The target, a post-transcriptional regulator from Bacillales (possibly one domain of it): MGVEEISNMQFDVDIQMMCKSKAEEFRLIGYEHVTGKDIWTCVSSKYAKEGIPPLYKLANDILSLKVTSFMNFMTMSAYRGATFD

The starting binder, a nanobody: ELQLVESGGGLVQAGGSLTVSCAASGFTFSLNSMGWSRQAPGKERELVAGINIFGRTNYADTVKGRFTISRDNAKNTLYLQMNSLKPEDTAMYYCARIEIDLDTGRKKVYWGQGTQVTVSG

The predicted pose of the binder on its target:
């Protein structure tokens, strides 16, 4: 049994595909450097404290993410990085 | 400074039980899929159990029904309960952090130093 067989749990693949698709959505409307990692970083930022929600809510959090909320998150994260870098 | 530190290995009789643990630090444990791998002498390393962020588990056929993976997110600790142990389960057991690249789908695995499990008889 290889790493891929165990690590290919269907849910992990679903999250990867949703984040990739949301990043493509944002790129199509003009935010050309957005990656799936950026989407996940934004969506999951609250889960370390609040806990992981049920799958349907996590999926909704990714799919309903608005570009204005995402850009605000990325802007605030960049200010924190610039301040402490 | 990602750290995965395994413990709990030892010598056990065939048919016996053993629990190994992994203390994790340097990353957000609750947001990462984790697993256990093993490497027997002269064999390639194989991943035998995995657990995702929701607690859903998956097992290699060779251990299914005998091994149980679990996680305690409050303690940043991963466990493997091994029951009905056989001599062929003898191996170095490694904690694994499983990372998927969310843009390419490629997987990267980070390993600890391992804990030896030896099944006699």
């Amino acid at each position: 049994m290889g790493v891929e067989e165990i690590s290919n749990m269907q849910f992990d693949v679903d999250i990867q595909m949703m984040c990739k698709s949301k990043a493509e959505e944002f790129r199509l409307i003009g935010y050309e450097h957005v990656t799936g990692k950026d989407i996940w970083t934004c969506v999951s930022s609250k889960y370390a404290k609040e806990g992981i929600p049920p799958l349907y809510k996590l999926a909704n959090d990714i799919l309903s993410l608005k570009v204005t909320s995402f850009m605000n998150f990325m802007t605030m994260s960049a200010y924190r990085g610039a301040t402490f870098d | 400074e990602l750290q995965l530190v395994e413990s709990g290995g030892g010598l056990v009789q065939a048919g016996g039980s053993l629990t190994v643990s992994c203390a994790a630090s340097g990353f957000t444990f609750s947001l990462n899929s984790m697993g256990w791998s093993r490497q027997a002498p002269g064999k390639e390393r194989e991943l035998v159990a995995g657990i995702n962020i929701f607690g859903r588990t998956n097992y290699a056929d060779t251990v299914k029904g005998r091994f149980t993976i679990s996680r305690d997110n409050a303690k940043n600790t991963l466990y493997l309960q091994m029951n009905s142990l056989k001599p062929e389960d003898t191996a170095m057991y490694y904690c694994a952090r499983i990372e998927i690249d969310l843009d390419t789908g490629r997987k990267k695995v980070y390993w600890g130093q391992g804990t030896q499990v030896t099944v006699s008889g």

The site combines the target's extended N-terminal segment with a helical surface. At the start, binder CDR1 rests on target Ser44 and Tyr47, CDR2 covers a hydrophobic patch including target Phe11, Trp40 and Ile52, and CDR3 reaches from target Val3 to Gln16 and Gly36. Numbering is sequential along each chain, not by an antibody scheme.

All structures and binding outcomes here are computed predictions, not experimental measurements. Each step edits the best binder so far, called the parent.

## Step 1: Position 101

Changing aspartate 101 to leucine in CDR3 ranks worse. The aspartate only grazes target Gln16, and the leucine variant cannot be placed confidently, so contacts do not explain the loss.

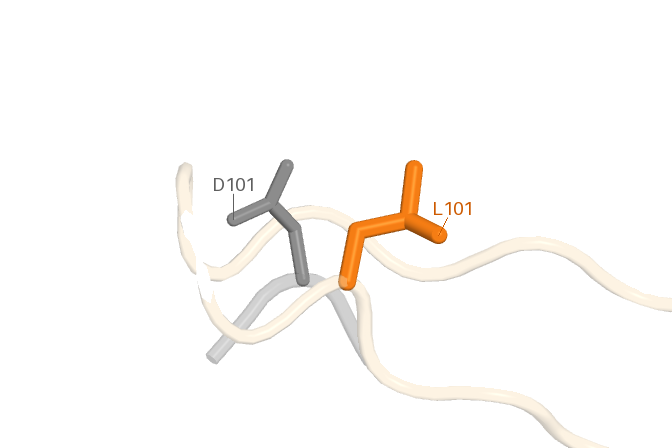
Aspartate 101 to leucine, with the old side chain gray and the new one orange; target residues, blue in close-ups, are too distant to appear here. These views use one predicted model apiece and draw its polar contacts as dashes; the text goes by what most predictions agree on, which may be fewer bonds.

## Step 2: Position 107

Lysine 107 to glutamine in CDR3 comes out far ahead in the prediction and gives the new parent. Lysine lies against target Ser7 and hydrogen-bonds to Asn8. In a shifted pose, glutamine pairs backbone to backbone with target Ile6, packs against Ile6 and Gln10, and hydrogen-bonds to the main chain of Met9 and Phe11. An amide both donates and accepts hydrogen bonds, which probably suits this exposed backbone.

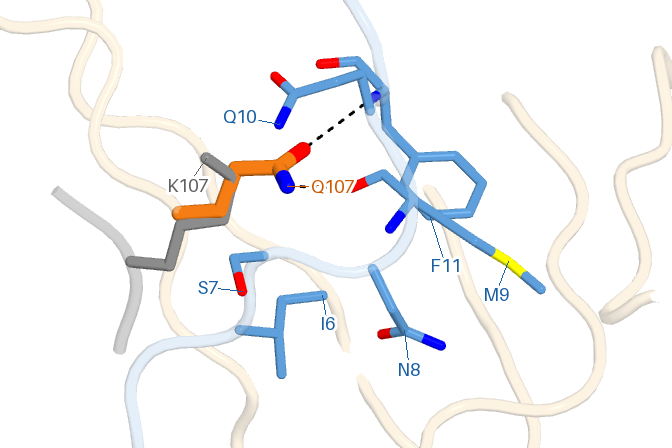
Lysine 107 to glutamine, with target Ile6 through Phe11.

## Step 3: Position 101

On this parent, aspartate 101 to leucine ranks far worse. Either residue merely brushes target Gln16, so leucine appears to bury little. Binder Glu99 gains a salt bridge to target Lys37, but binder Gln107 loses its bond to target Met9, and binder Leu47 leaves target Phe11.

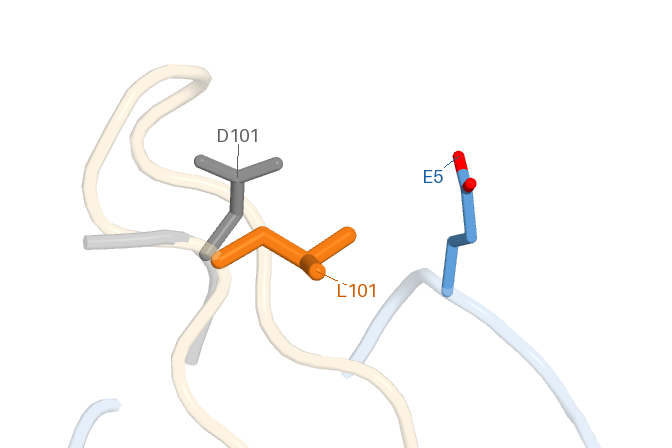
Aspartate 101 to leucine, with target Glu5.

## Step 4: Positions 100 and 101

Isoleucine 100 to serine with aspartate 101 to leucine is computed to be strongly unfavorable. Isoleucine packs against target Asp12 and Gln16, whereas serine scarcely reaches Phe11 and Asp12. Leucine still only skims target Gln16, so the loop seems to surrender packing without replacing it.

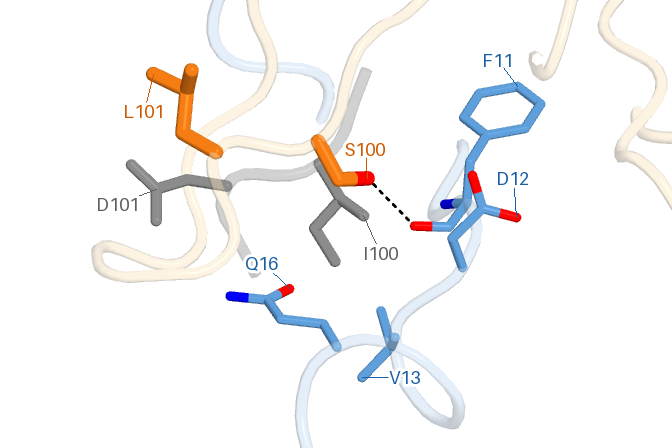
Isoleucine 100 to serine and aspartate 101 to leucine, with target Phe11, Asp12 and Gln16.

## Step 5: Position 50

Glycine 50 to tyrosine in CDR2 makes a much poorer predicted binder. Glycine lies just within reach of target Met9 and Phe11, and the variant has no reliable pose. There may be no room for a ring here.

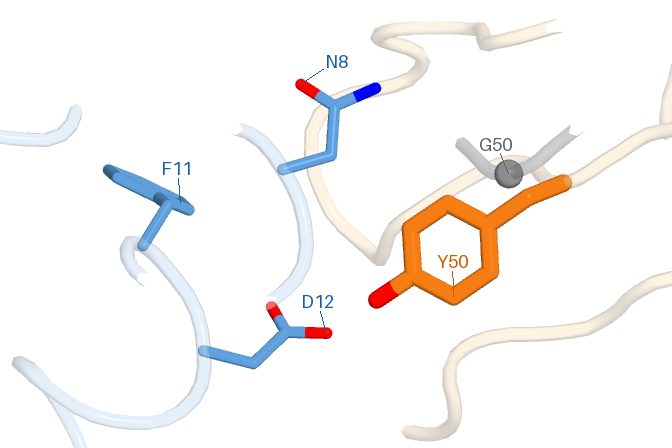
Glycine 50 to tyrosine, with target Asn8, Phe11 and Asp12.

## Step 6: Position 100

Isoleucine 100 to tryptophan comes out far behind in the prediction. Isoleucine fits against target Asp12 and Gln16, and the large indole may crowd them, though the variant's placement is too uncertain to tell.

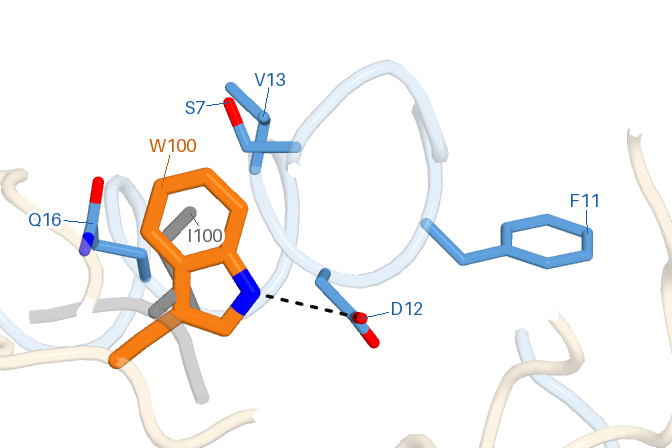
Isoleucine 100 to tryptophan, with target Phe11, Asp12, Val13 and Gln16.

## Step 7: Position 98

Isoleucine 98 to leucine in CDR3 ranks far worse. The side chain trades target Phe11 for Val3, the pose shifts, and binder Ser33 also loses target Phe11, although binder Phe54 gains it. The two side chains are isomers, so the position of the branch probably matters.

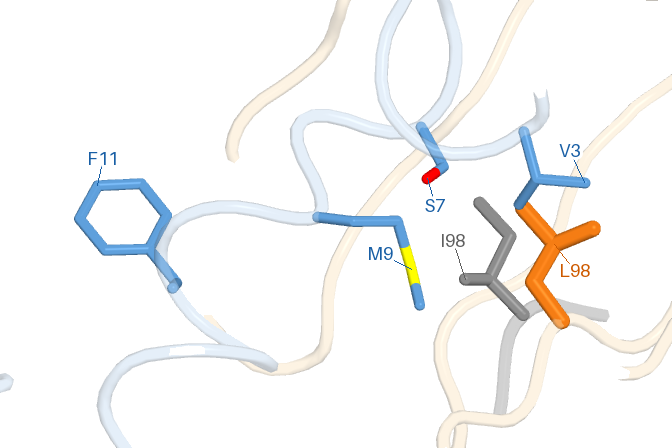
Isoleucine 98 to leucine, with target Val3, Met9 and Phe11.

## Step 8: Positions 58 and 108

Asparagine 58 to lysine in CDR2 with lysine 108 to tyrosine in CDR3 is computed to be favorable, and both edits carry forward. Binder position 58 exchanges contact with target Met9 for packing against Phe11 and a hydrogen bond to the Gln10 backbone. Position 108, which touched only target Val3, now also covers Glu4 and Glu5, as a flat ring can along a strand. Neither edit is tested alone, so the credit cannot be divided.

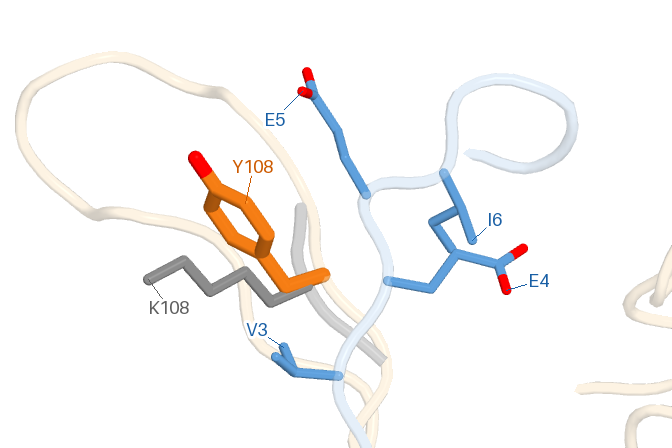
Lysine 108 to tyrosine, with target Val3 through Ile6.

## Step 9: Positions 100 and 103

Isoleucine 100 to leucine with aspartate 103 to arginine gives a much poorer predicted binder. Leucine keeps target Asp12 and Gln16 but loses Val13. Aspartate contacts target Thr35 and hydrogen-bonds to the Gly36 backbone, while arginine finds no stable partner. Reversing the charge near target Lys37 may be costly, but either edit could contribute.

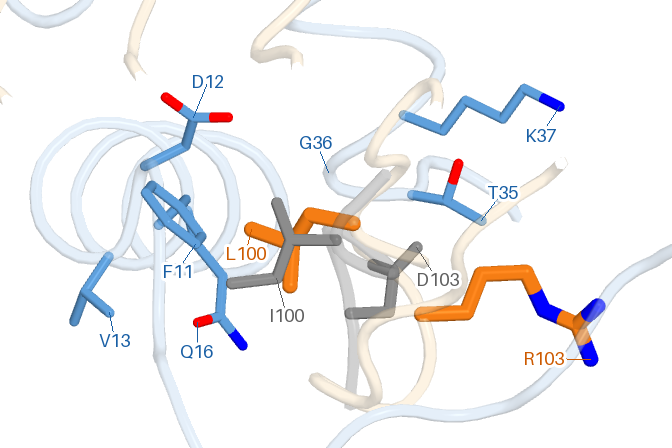
Isoleucine 100 to leucine and aspartate 103 to arginine, with target Val13, Gln16, Thr35 and Gly36.

## Step 10: Positions 50, 53 and 100

Together, glycine 50 to methionine, isoleucine 53 to tryptophan and isoleucine 100 to histidine rank far worse. In the parent, these positions sit by target Phe11, Ile52 and Asp12 respectively. Added bulk is a plausible cause, but there is no trustworthy pose in which to check.

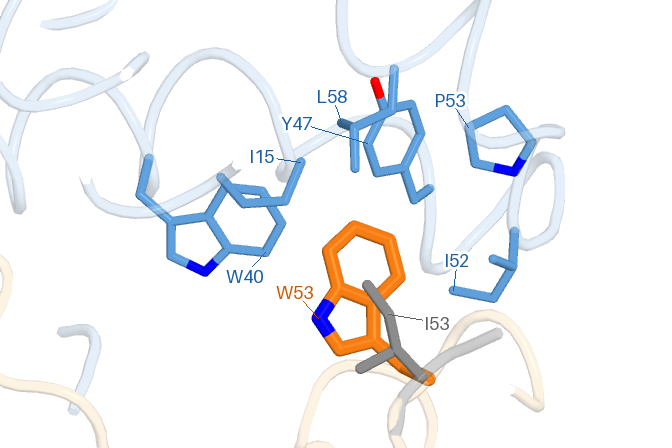
Isoleucine 53 to tryptophan, with target Ile15, Trp40, Tyr47 and Ile52.

## Step 11: Position 53

Isoleucine 53 to leucine in CDR2 ranks about level, so the parent stays. Leucine keeps target Ile52 and adds Ile15 and Trp40, while binder Gln107 loses a hydrogen bond to target Gln10. This hydrophobic patch apparently accepts either isomer, and extra contacts need not improve a design.

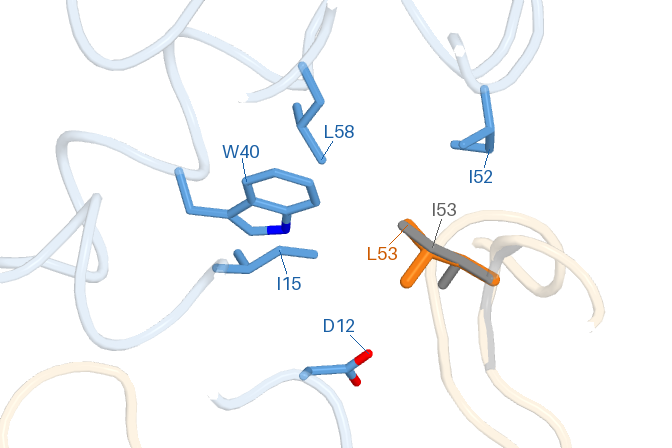
Isoleucine 53 to leucine, with target Ile15, Trp40 and Ile52.

## Step 12: Positions 50 and 107

Glycine 50 to aspartate with glutamine 107 to tyrosine is computed to be strongly unfavorable. Aspartate puts a charge against nonpolar target Met9. Tyrosine keeps the backbone pairing with target Ile6 and bonds to the Met9 backbone, but loses glutamine's bonds to Gln10 and Phe11. Binder Leu47 and Lys58 also lose hydrogen bonds to this loop, suggesting that the pair disrupts a wider polar network.

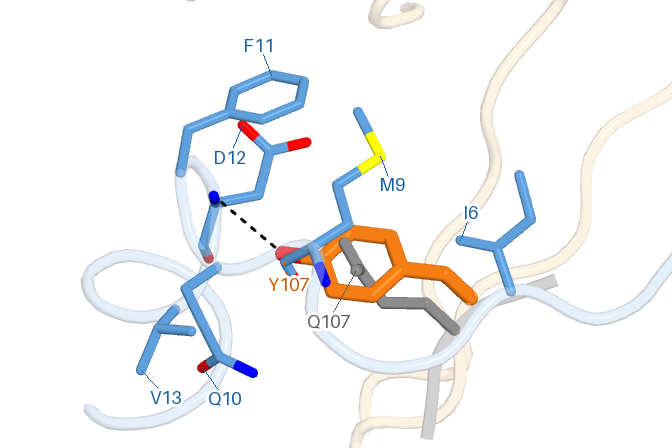
Glutamine 107 to tyrosine, with target Ile6 and Met9 through Val13.

## Step 13: Positions 32, 100 and 101

Asparagine 32 to tyrosine in CDR1, isoleucine 100 to serine and aspartate 101 to leucine come out ahead in the prediction, and all three enter the parent. Serine gives up isoleucine's contacts with target Val13 and Gln16, but packs against Phe11 and Asp12 and hydrogen-bonds to Asp12. Leucine settles against target Ile15, Gln16 and Trp40, a largely nonpolar surface that aspartate hardly reached. Binder Tyr32 only brushes target Lys37, where asparagine had no steady contact.

The same two CDR3 edits ranked far worse in step 4. Binder Tyr32, the edits from step 8, or both may let the loop seat differently.

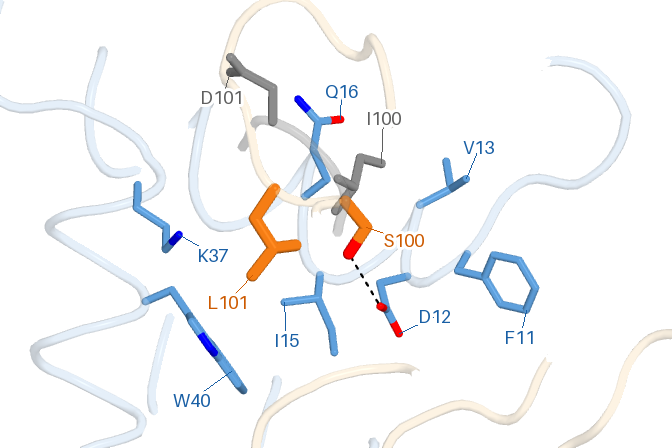
Isoleucine 100 to serine and aspartate 101 to leucine, with target Asp12, Ile15, Gln16 and Trp40.

## Step 14: Position 53

Isoleucine 53 to alanine is a much poorer predicted binder. Isoleucine lies against target Trp40 and Ile52, and the variant cannot be docked with confidence. Since leucine was tolerated, a methyl group is probably too small to fill this patch.

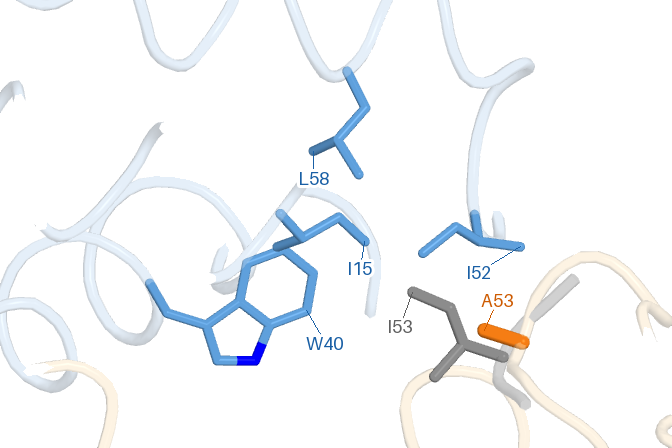
Isoleucine 53 to alanine, with target Ile15, Trp40, Ile52 and Leu58.

## Step 15: Positions 58 and 103

Lysine 58 to aspartate with aspartate 103 to leucine ranks far worse, and no dependable pose emerges. In the parent, binder Asp103 now forms a salt bridge with target Arg27, and binder Lys58 bonds to the target Gln10 backbone. Leucine has no charge and a carboxylate cannot donate a hydrogen bond, so both interactions are probably lost.

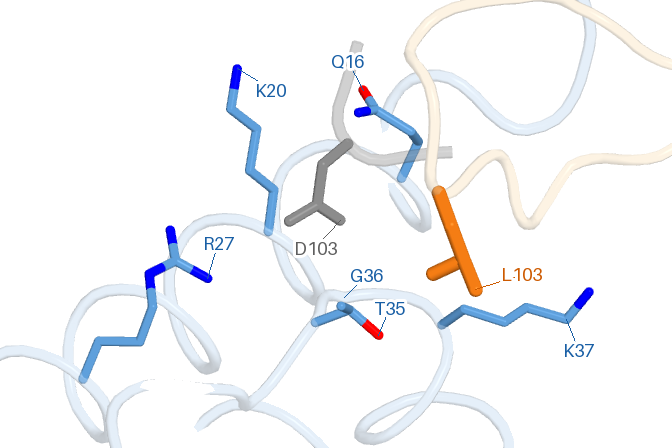
Aspartate 103 to leucine, laid onto the parent's pose, with target Lys20, Arg27, Thr35 and Gly36.

## Step 16: Positions 103 and 109

Aspartate 103 to glycine with valine 109 to tyrosine comes out far behind in the prediction. Glycine loses the salt bridge to target Arg27 and the hydrogen bonds to Lys20 and Gly36. Tyrosine retains valine's backbone pairing with target Glu4 and its packing against Glu4 and Ile6. The contacts point toward the loss of aspartate, although that edit is not isolated.

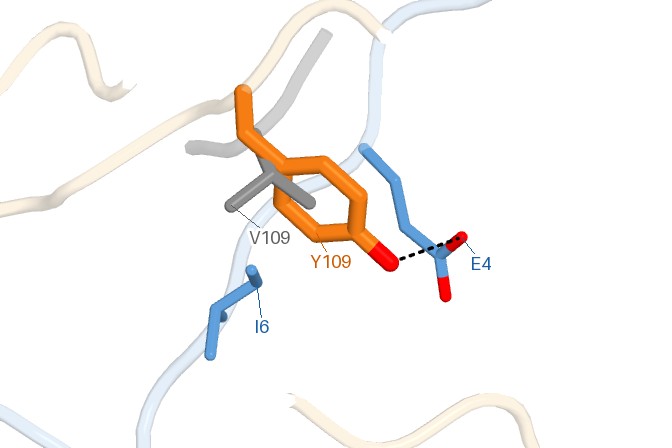
Valine 109 to tyrosine, with target Glu4 and Ile6.

## Step 17: Position 110

Tyrosine 110 to methionine in CDR3 is computed to be roughly neutral and is not kept. Both side chains rest on target Val3, which suggests that this contact needs no aromatic ring.

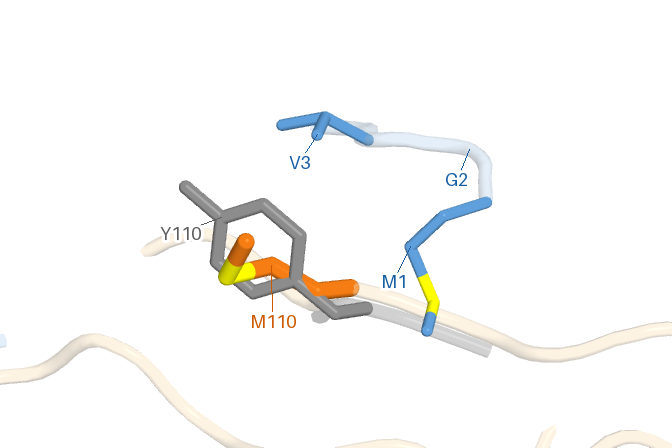
Tyrosine 110 to methionine, with target Met1, Gly2 and Val3.

## What this target wants

The best design comes from step 13 and ranks far better than the start. It carries the edits of steps 2, 8 and 13.

Its sequence: ELQLVESGGGLVQAGGSLTVSCAASGFTFSLYSMGWSRQAPGKERELVAGINIFGRTKYADTVKGRFTISRDNAKNTLYLQMNSLKPEDTAMYYCARIESLLDTGRQYVYWGQGTQVTVSG

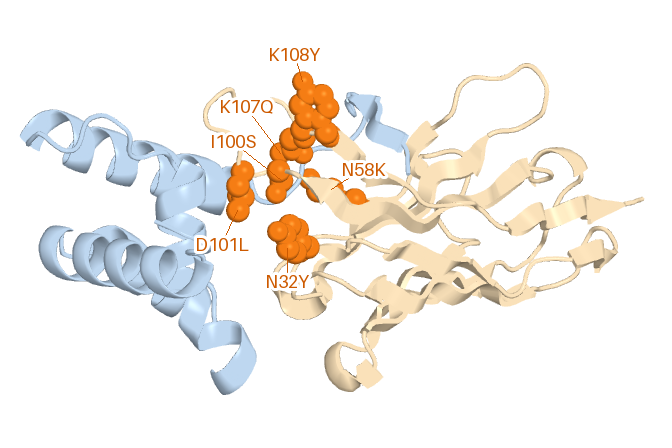
The final complex, with the target pale blue, the binder pale orange and the changed side chains as orange spheres.

The predictions favor a binder that runs along the target's N-terminal segment. Binder Gln107, Val109 and Trp111 pair their backbones with target Ile6, Glu4 and Gly2. Glutamine at 107 is the clearest single gain, while Tyr108 and the hydrogen-bond donor Lys58 are favored as a pair.

On the hydrophobic surface, binder Phe54 covers target Ile15, Ile52, Leu55 and Leu58. The predictions prefer isoleucine or leucine at binder position 53, and isoleucine at 98 against target Phe11. Small, polar Ser100 and nonpolar Leu101 are favored only in the binder that also has Tyr32, Lys58 and Tyr108. An acidic residue at binder position 103 appears to suit target Arg27 and the Gly36 backbone.

The predictions argue against alanine at binder position 53, leucine at 98 and tryptophan at 100. Every design that replaces binder Gly50 or Asp103 also ranks far worse, though usually with other edits present, so keeping both is the better-supported choice.